# A minibinder for a Pseudomonadota quorum-sensing regulator

The site on this quorum-sensing regulator from Pseudomonadota posed a problem of mixed chemistry. Hydrophobic side chains on its strands and loops lay among threonines, glutamines and charges of both signs. A binder covering such a surface has to compensate for the water it strips from polar groups.

Target sequence: MEKRTPHTRLLKVKELVLKGNVKSTRTARDGAEELGLSFRDMCDVVCELTSADFYKSMTTHQDHTIWQDVYRPMLSCGRVYLKITVIDDVLIVSFKEL

Starting binder, 89 residues: SKLMEYRIEQELKAMSREEIKKELKKVIRMVAVYAQDEGFPPEEEDGGLTPSQLVKKVDNMSDDELKKLYRRKKKRLMRYWGEDDEENQ

The predicted pose of the binder on its target:
Amino acid sequence: MEKRTPHTRLLKVKELVLKGNVKSTRTARDGAEELGLSFRDMCDVVCELTSADFYKSMTTHQDHTIWQDVYRPMLSCGRVYLKITVIDDVLIVSFKEL
Amino acid sequence: SKLMEYRIEQELKAMSREEIKKELKKVIRMVAVYAQDEGFPPEEEDGGLTPSQLVKKVDNMSDDELKKLYRRKKKRLMRYWGEDDEENQ
């Protein structure tokens, strides 16, 4: 399922990240590493997102109650596909060049 | 690891039944996100239930069933988070 509004308000996402309540999957870390970016860099990108960066929200394939928010920020290294899930911490699930 | 098992037991001791149910539902869903990301198959002990179906069953589990499931899912989640800093040298 998809929708055109964030499942988790961006202000809430940023508050969680600033408190250190943030993790990433191996896939997201590998994607960031290919762009020369660390985990801390990913957190910084999240904290600088704007509503204009928002693309869509979508459910996971196996569970339509789990929503993931997709952002497409423009970085100095190029446009990035950034996907997060918020169940408790912010979980960065995808971070890769478009 | 024995440190991870100790931490899980301390969490279980600190939580009421209602708190365990609430946390377990979160842990089941988080494990599902990681498993999907890495392409891991469902755990056989889930008996073919989807994460959503398993979450629905939590409300009617006995205390022993809740704790057993919490230990299994939390260990899996902590594995996805990686080992402590000493193991990541």
């Amino acid at each position: 399922m998809e929708k055109r509004t964030p499942h988790t308000r961006l202000l809430k996402v940023k508050e969680l990240v600033l408190k250190g309540n943030v993790k990433s999957t191996r896939t997201a870390r590998d994607g960031a590493e290919e762009l020369g970016l660390s985990f801390r860099d990913m957190c910084d990108v999240v904290c600088e997102l704007t509503s204009a960066d928002f693309y869509k929200s979508m459910t996971t394939h196996q569970d339509h109650t789990i929503w993931q928010d997709v952002y497409r920020p423009m970085l100095s290294c190029g446009r990035v596909y950034l996907k997060i899930t918020v169940i408790d911490d912010v979980l960065i699930v995808s971070f890769k060049e478009l | 690891s024995k440190l991870m098992e100790y931490r899980i037991e301390q969490e279980l001791k600190a939580m009421s039944r209602e708190e365990i149910k609430k946390e377990l539902k979160k842990v089941i869903r988080m494990v599902a996100v990681y498993a999907q990301d890495e392409g891991f198959p469902p755990e056989e002990e889930d008996g073919g239930l989807t994460p959503s179906q398993l979450v629905k069953k939590v409300d009617n589990m006995s205390d022993d069933e809740l704790k057993k499931l919490y230990r299994r899912k939390k260990k899996r989640l902590m594995r996805y988070w990686g080992e402590d800093d000493e193991e990541n040298q």

Every structure and binding outcome here was computed rather than measured. The starting model placed binder helix 2 across the site, with a further contact from helix 4. Each trial mutated the running best, initially the starting binder, and mutations were carried forward only where stated.

## Trial 1: D37Y, E38W, P51R

Versus the running best, D37Y with E38W and P51R was predicted to bind far worse. On binder helix 2, D37 had hydrogen-bonded to target T25 and T27, while E38 grazed target R26. Binder P51, on helix 3, had only brushed the target. The variant had no reliable pose, so lost hydrogen bonds and added bulk remained only possible causes.

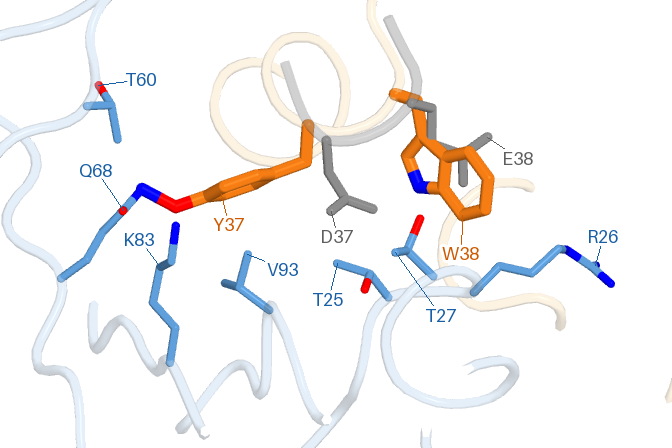
D37Y and E38W near target T25, R26 and T27, with old side chains gray, new ones orange and target residues blue. In every panel, a dashed line is a polar contact in that particular model; the text counts only contacts that most of the models share.

## Trial 2: K26L, V33A

The mutation set K26L and V33A greatly underperformed the running best in prediction. On helix 2, binder K26 had rested against target I87, and binder V33 against target I66 and L91. Alanine may have left that hydrophobic patch underfilled, but the binder could not be placed confidently and neither mutation was tested alone.

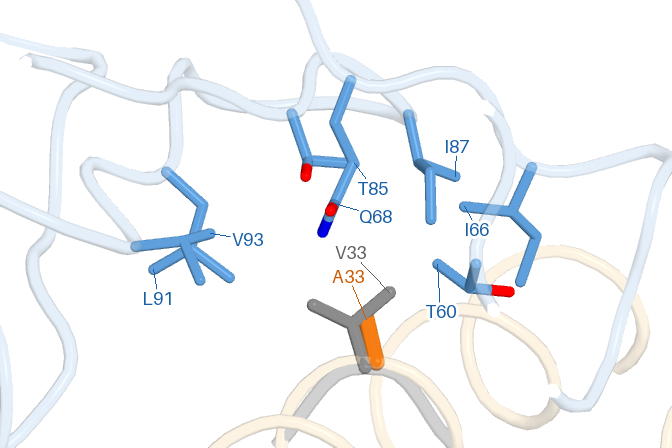
V33A, laid onto the earlier design's pose, near target I66, L91 and V93.

## Trial 3: M30F

In predicted binding, the M30F variant was impaired. Binder M30, on helix 2, had packed against target I87 and D88. A rigid ring may fit there less readily than flexible methionine, although no dependable pose emerged to support this.

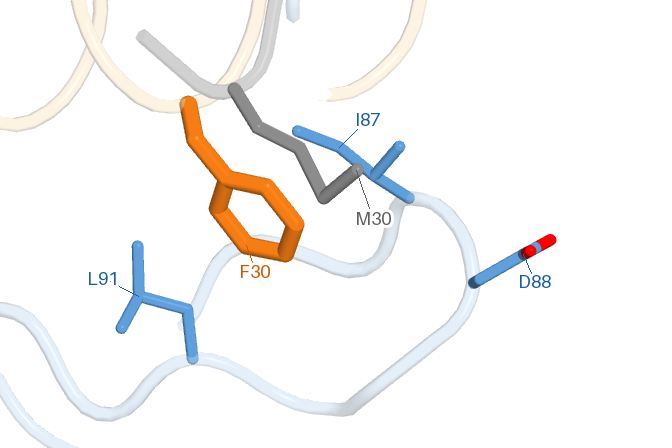
M30F beside target I87, D88 and L91.

## Trial 4: V33M, Q36I

V33M with Q36I was expected to impair binding severely. On helix 2, binder V33 had contacted target I66 and L91, while binder Q36 skimmed the target's T60–Q62 loop. Methionine may have crowded the first patch, or isoleucine may have suited the polar loop poorly. The uncertain pose left this unresolved.

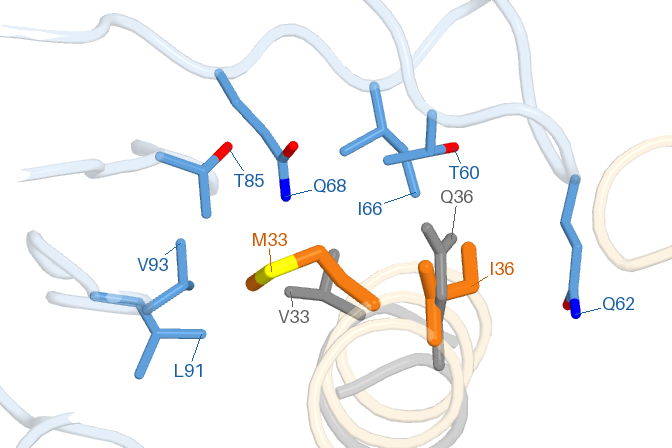
V33M and Q36I near target T60, Q62, I66 and L91.

## Trial 5: Q36D

After Q36D, the binder was predicted to bind much more tightly. Where glutamine had scarcely reached the target loop, this helix 2 aspartate packed against target T60 and H61 and hydrogen-bonded to the histidine's backbone and side chain. A compact carboxylate plausibly suited those donors.

Nearby, binder V33 traded target I66 and L91 for V93, binder M30 gained target L91, and binder E38 gained a hydrogen bond to target T27. Q36D was carried forward.

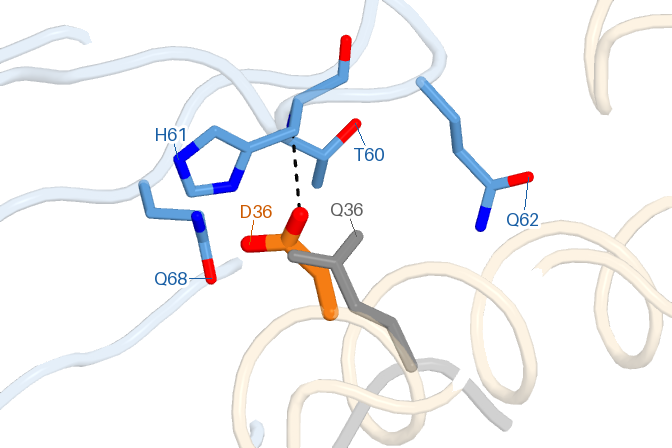
Q36D beside target T60, H61 and Q62.

## Trial 6: K26R, D85I

Against the running best, K26R with D85I was modelled as binding worse. On helix 2, arginine kept the lysine's packing against target I87 and D88, but lost the D88 salt bridge and approached the positive target K23. In a binder loop, D85I removed a salt bridge to target R26. Either electrostatic change could have outweighed a new hydrogen bond from binder D37 to target S94.

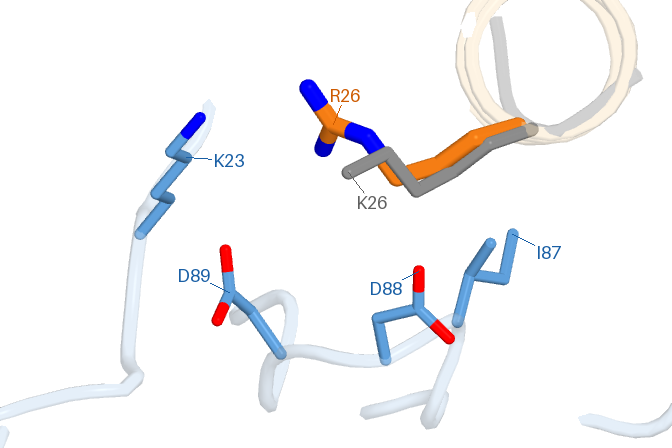
K26R near target K23, I87, D88 and D89.

## Trial 7: A32G, Y34I, W81L

Together, A32G, Y34I and W81L outperformed the running best in prediction, and all were carried forward. On helix 2, G32 gave up alanine's marginal contacts, while I34 kept target T25 and L91 but lost V93. On helix 4, L81 preserved tryptophan's packing against target K23 and its backbone hydrogen bond to target R29.

Binder V33 regained target I66, although helix 3 lost contacts with target Q62 and T65. Smaller side chains may have let the helices settle better, but no mutation could be credited individually.

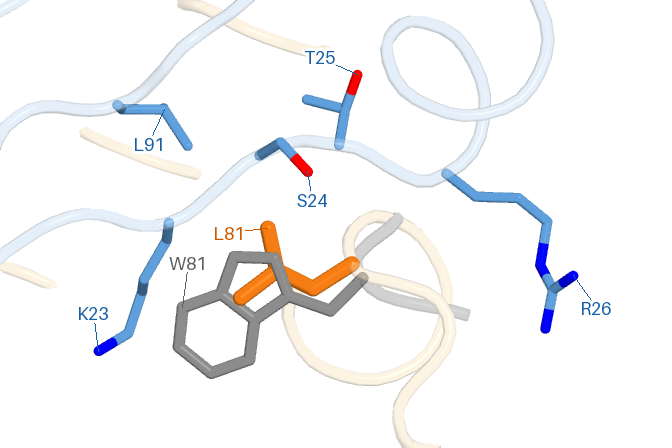
W81L near target K23, S24, T25 and R26.

## Trial 8: R29L, Y80F

In computed binding, the R29L and Y80F variant was improved, and both mutations were kept. Binder L29, on helix 2, lay against target I66 and I87 as arginine had, plausibly a better match for those hydrophobic partners. Binder F80, on helix 4, retained a main-chain hydrogen bond with target R26, which needed no tyrosine hydroxyl.

Binder T50 and S52 also gained hydrogen bonds to target D63 and T65, respectively. The two mutations' contributions were not separated.

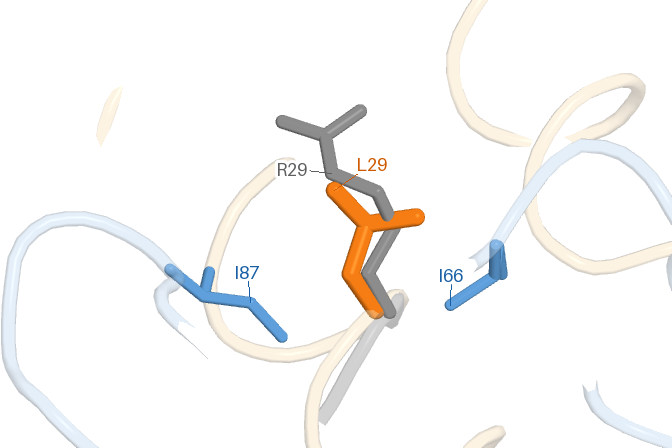
R29L beside target I66 and I87.

## Trial 9: D36L, L81E

D36L with L81E was predicted to weaken binding greatly. Binder L36 still touched the target loop but could not accept the backbone hydrogen bonds from H61 and Q62. Binder E81 kept its backbone bond to target R29 but stopped packing against target K23, and binder V33 lost target Q68 and V93. Both mutations may have contributed.

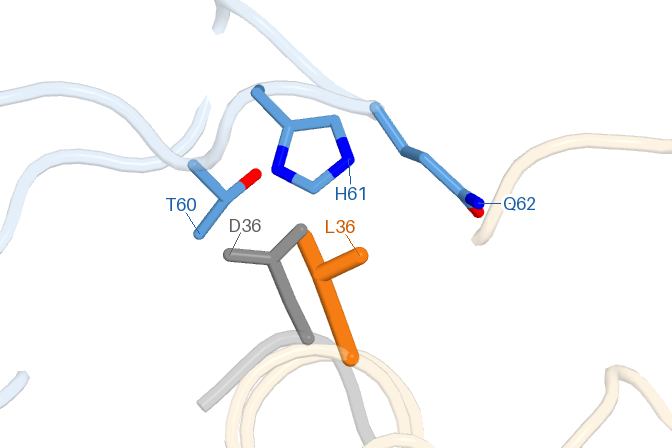
D36L beside target T60, H61 and Q62.

## Trial 10: E38L

After E38L, the binder was expected to bind about as before. This helix 2 position exchanged a hydrogen bond to target T27 for packing against it. Threonine offers both a hydroxyl and a methyl group, which may explain why either chemistry served.

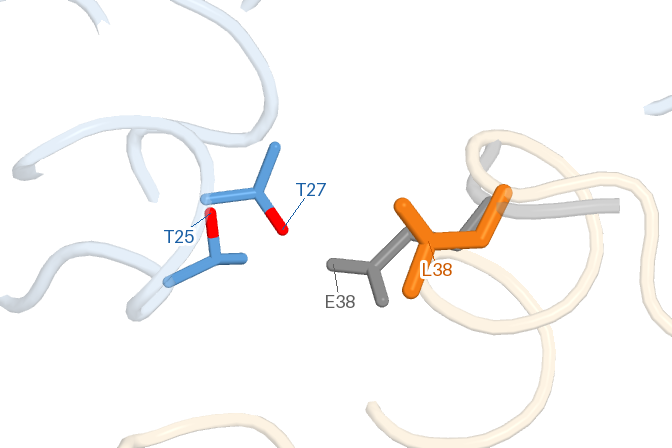
E38L near target T25 and T27.

## Trial 11: I34E, L81E

Versus the running best, I34E with L81E was computed to bind far worse. Binder E34 still contacted target T25 and L91, but putting a carboxylate against leucine probably carried a desolvation cost. Binder E81 again lost the packing against target K23 and formed no salt bridge in return.

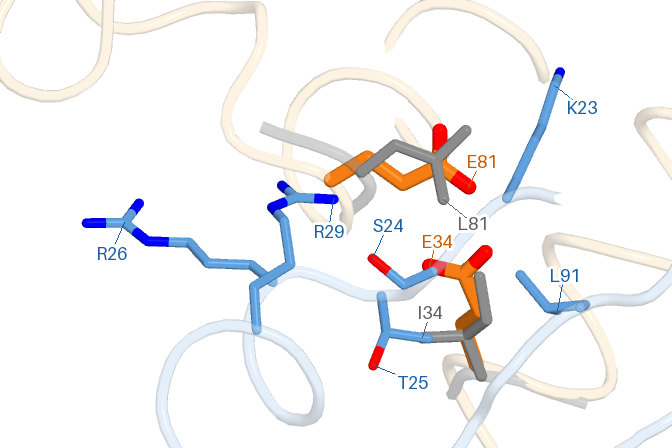
I34E and L81E near target K23, T25, R29 and L91.

## Trial 12: L24A, E38L, F40E

The combination of L24A, E38L and F40E roughly matched the running best in prediction. Binder position 24, on helix 2, had no persistent target contact in either form, and loop position 40 only grazed target Q62 throughout. Binder L38 again replaced a hydrogen bond with packing against target T27.

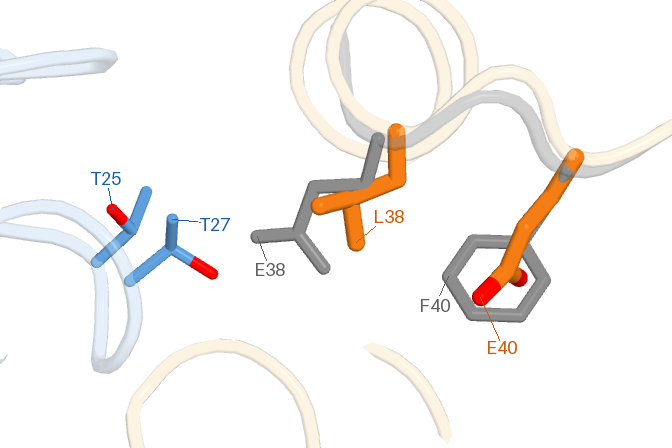
E38L and F40E, shown with target T25 and T27.

## Trial 13: E83L

In modelled binding, the E83L variant was essentially unchanged. Neither side chain at this binder loop position engaged the target consistently, which probably explained the tolerance.

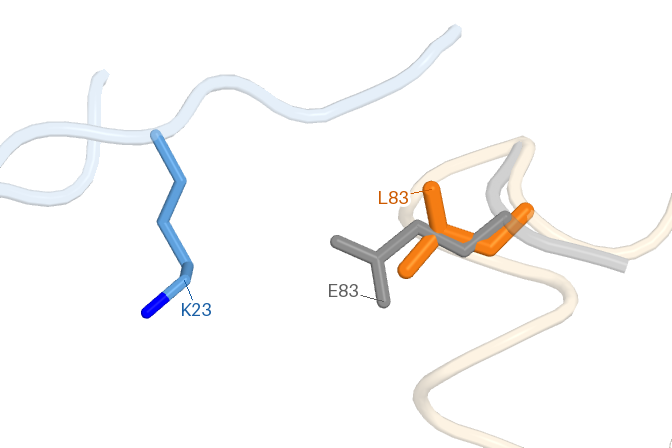
E83L, shown with target K23.

## Trial 14: L29W, S52Q, F80D

L29W, S52Q and F80D together were predicted to impair binding sharply. Binder W29 kept target I66 and I87 and also reached D63. On helix 3, Q52 lost serine's side-chain hydrogen bonds to target D63 and T65, while binder D80 kept its main-chain bond. Binder D36, P42 and T50 also lost contacts with target Q62 or D63, suggesting that the larger residues disturbed the fit along that loop.

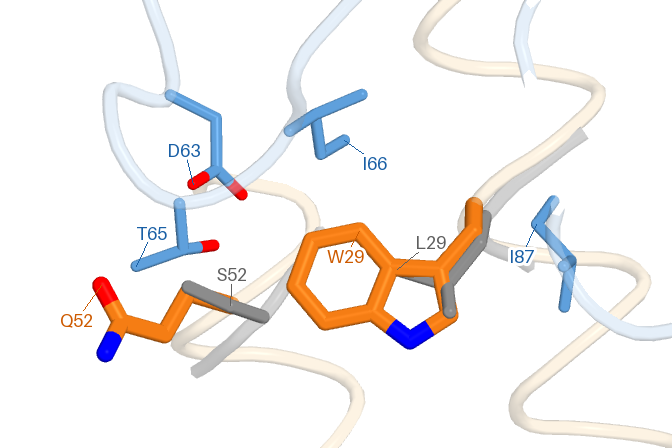
L29W and S52Q near target D63, T65, I66 and I87.

## Trial 15: K26R, D36A, F40M

After K26R, D36A and F40M, the binder was expected to bind more loosely. The new arginine formed its salt bridge with target D89 instead of D88, and binder M40 remained peripheral. Binder A36 retained only packing against target T60, losing the hydrogen bonds to the loop backbone. That loss was a plausible cause, though not isolated.

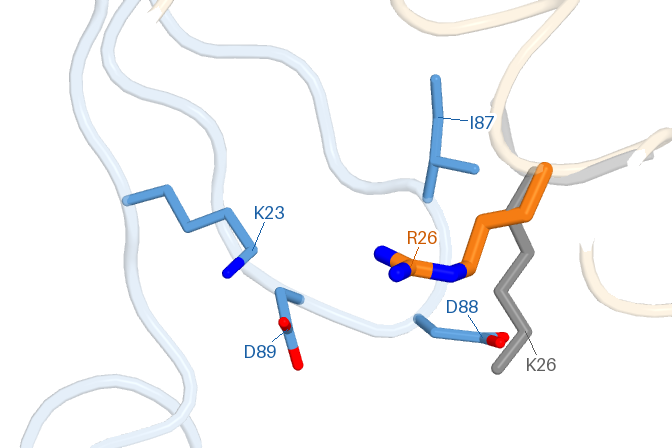
K26R alongside target K23, I87, D88 and D89.

## Trial 16: D36Q

Compared with the running best, D36Q was predicted to bind worse. Here glutamine made the same packing contacts and backbone hydrogen bonds as aspartate, so those alone did not explain the difference. Binder V33 lost target Q68 and V93, and binder D37 also lost target V93. Aspartate's shorter reach may have seated helix 2 better, or its charge may have mattered.

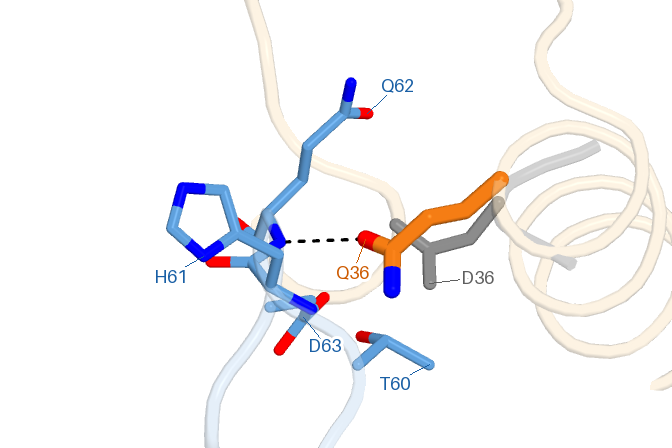
D36Q beside target T60, H61, Q62 and D63.

## Trial 17: L29I, L81K

The pair L29I and L81K fell far below the running best in predicted binding. Binder I29 kept target I66 and I87. Binder K81 kept leucine's contacts too, but placed a positive charge beside target K23. Repulsion was a likely contributor, although a cost from isoleucine's different branching could not be excluded.

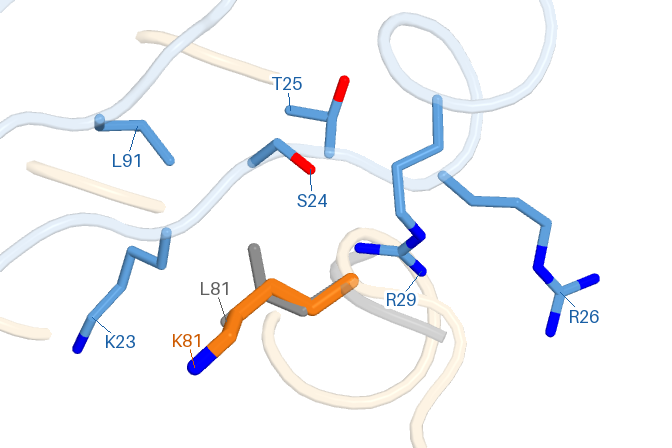
L81K near target K23, R26 and R29.

## The final design

The overall best came from trial 8 and carried R29L, A32G, Y34I, Q36D, Y80F and W81L. It had a confidently modelled interface and was predicted to bind far better than the start.

Final sequence: SKLMEYRIEQELKAMSREEIKKELKKVILMVGVIADDEGFPPEEEDGGLTPSQLVKKVDNMSDDELKKLYRRKKKRLMRFLGEDDEENQ

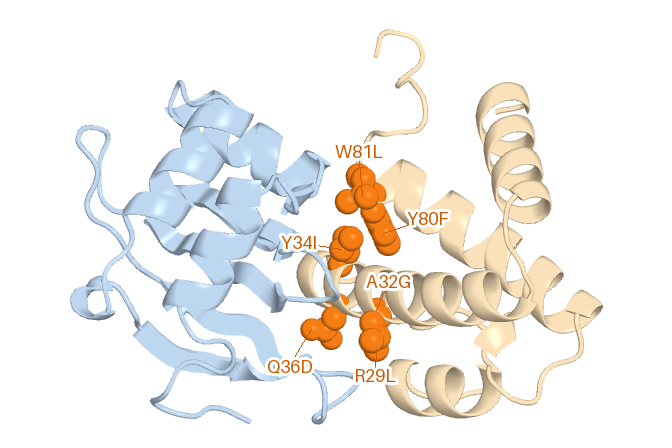
The final complex, with the target pale blue, the binder pale orange and side chains that differ from the start as orange spheres.

## What this target wants from a binder

The predictions most clearly favored aspartate at binder position 36, facing the target's T60–Q62 loop. Glutamine was worse in direct comparisons, and variants containing alanine, leucine or isoleucine there also lost ground.

Along helix 2, they favored aliphatic residues and methionine: binder L29, M30, V33 and I34 over target I66, I87, L91 and V93. Binder K26 and D37 flanked this patch with salt bridges to target D88 and K83. Small hydroxyl side chains at binder T50 and S52 suited target D63 and T65. On helix 4, binder F80 and L81 supplied backbone hydrogen bonds, with the uncharged leucine against target K23.

The predictions argued against phenylalanine at binder position 30. On evidence from combined mutations only, they also discouraged resizing V33, placing charge at 34 or 81, using arginine at 26, and introducing tryptophan at 29 or glutamine at 52. Binder positions 24, 38, 40 and 83 tolerated some substitution, with no predicted gain.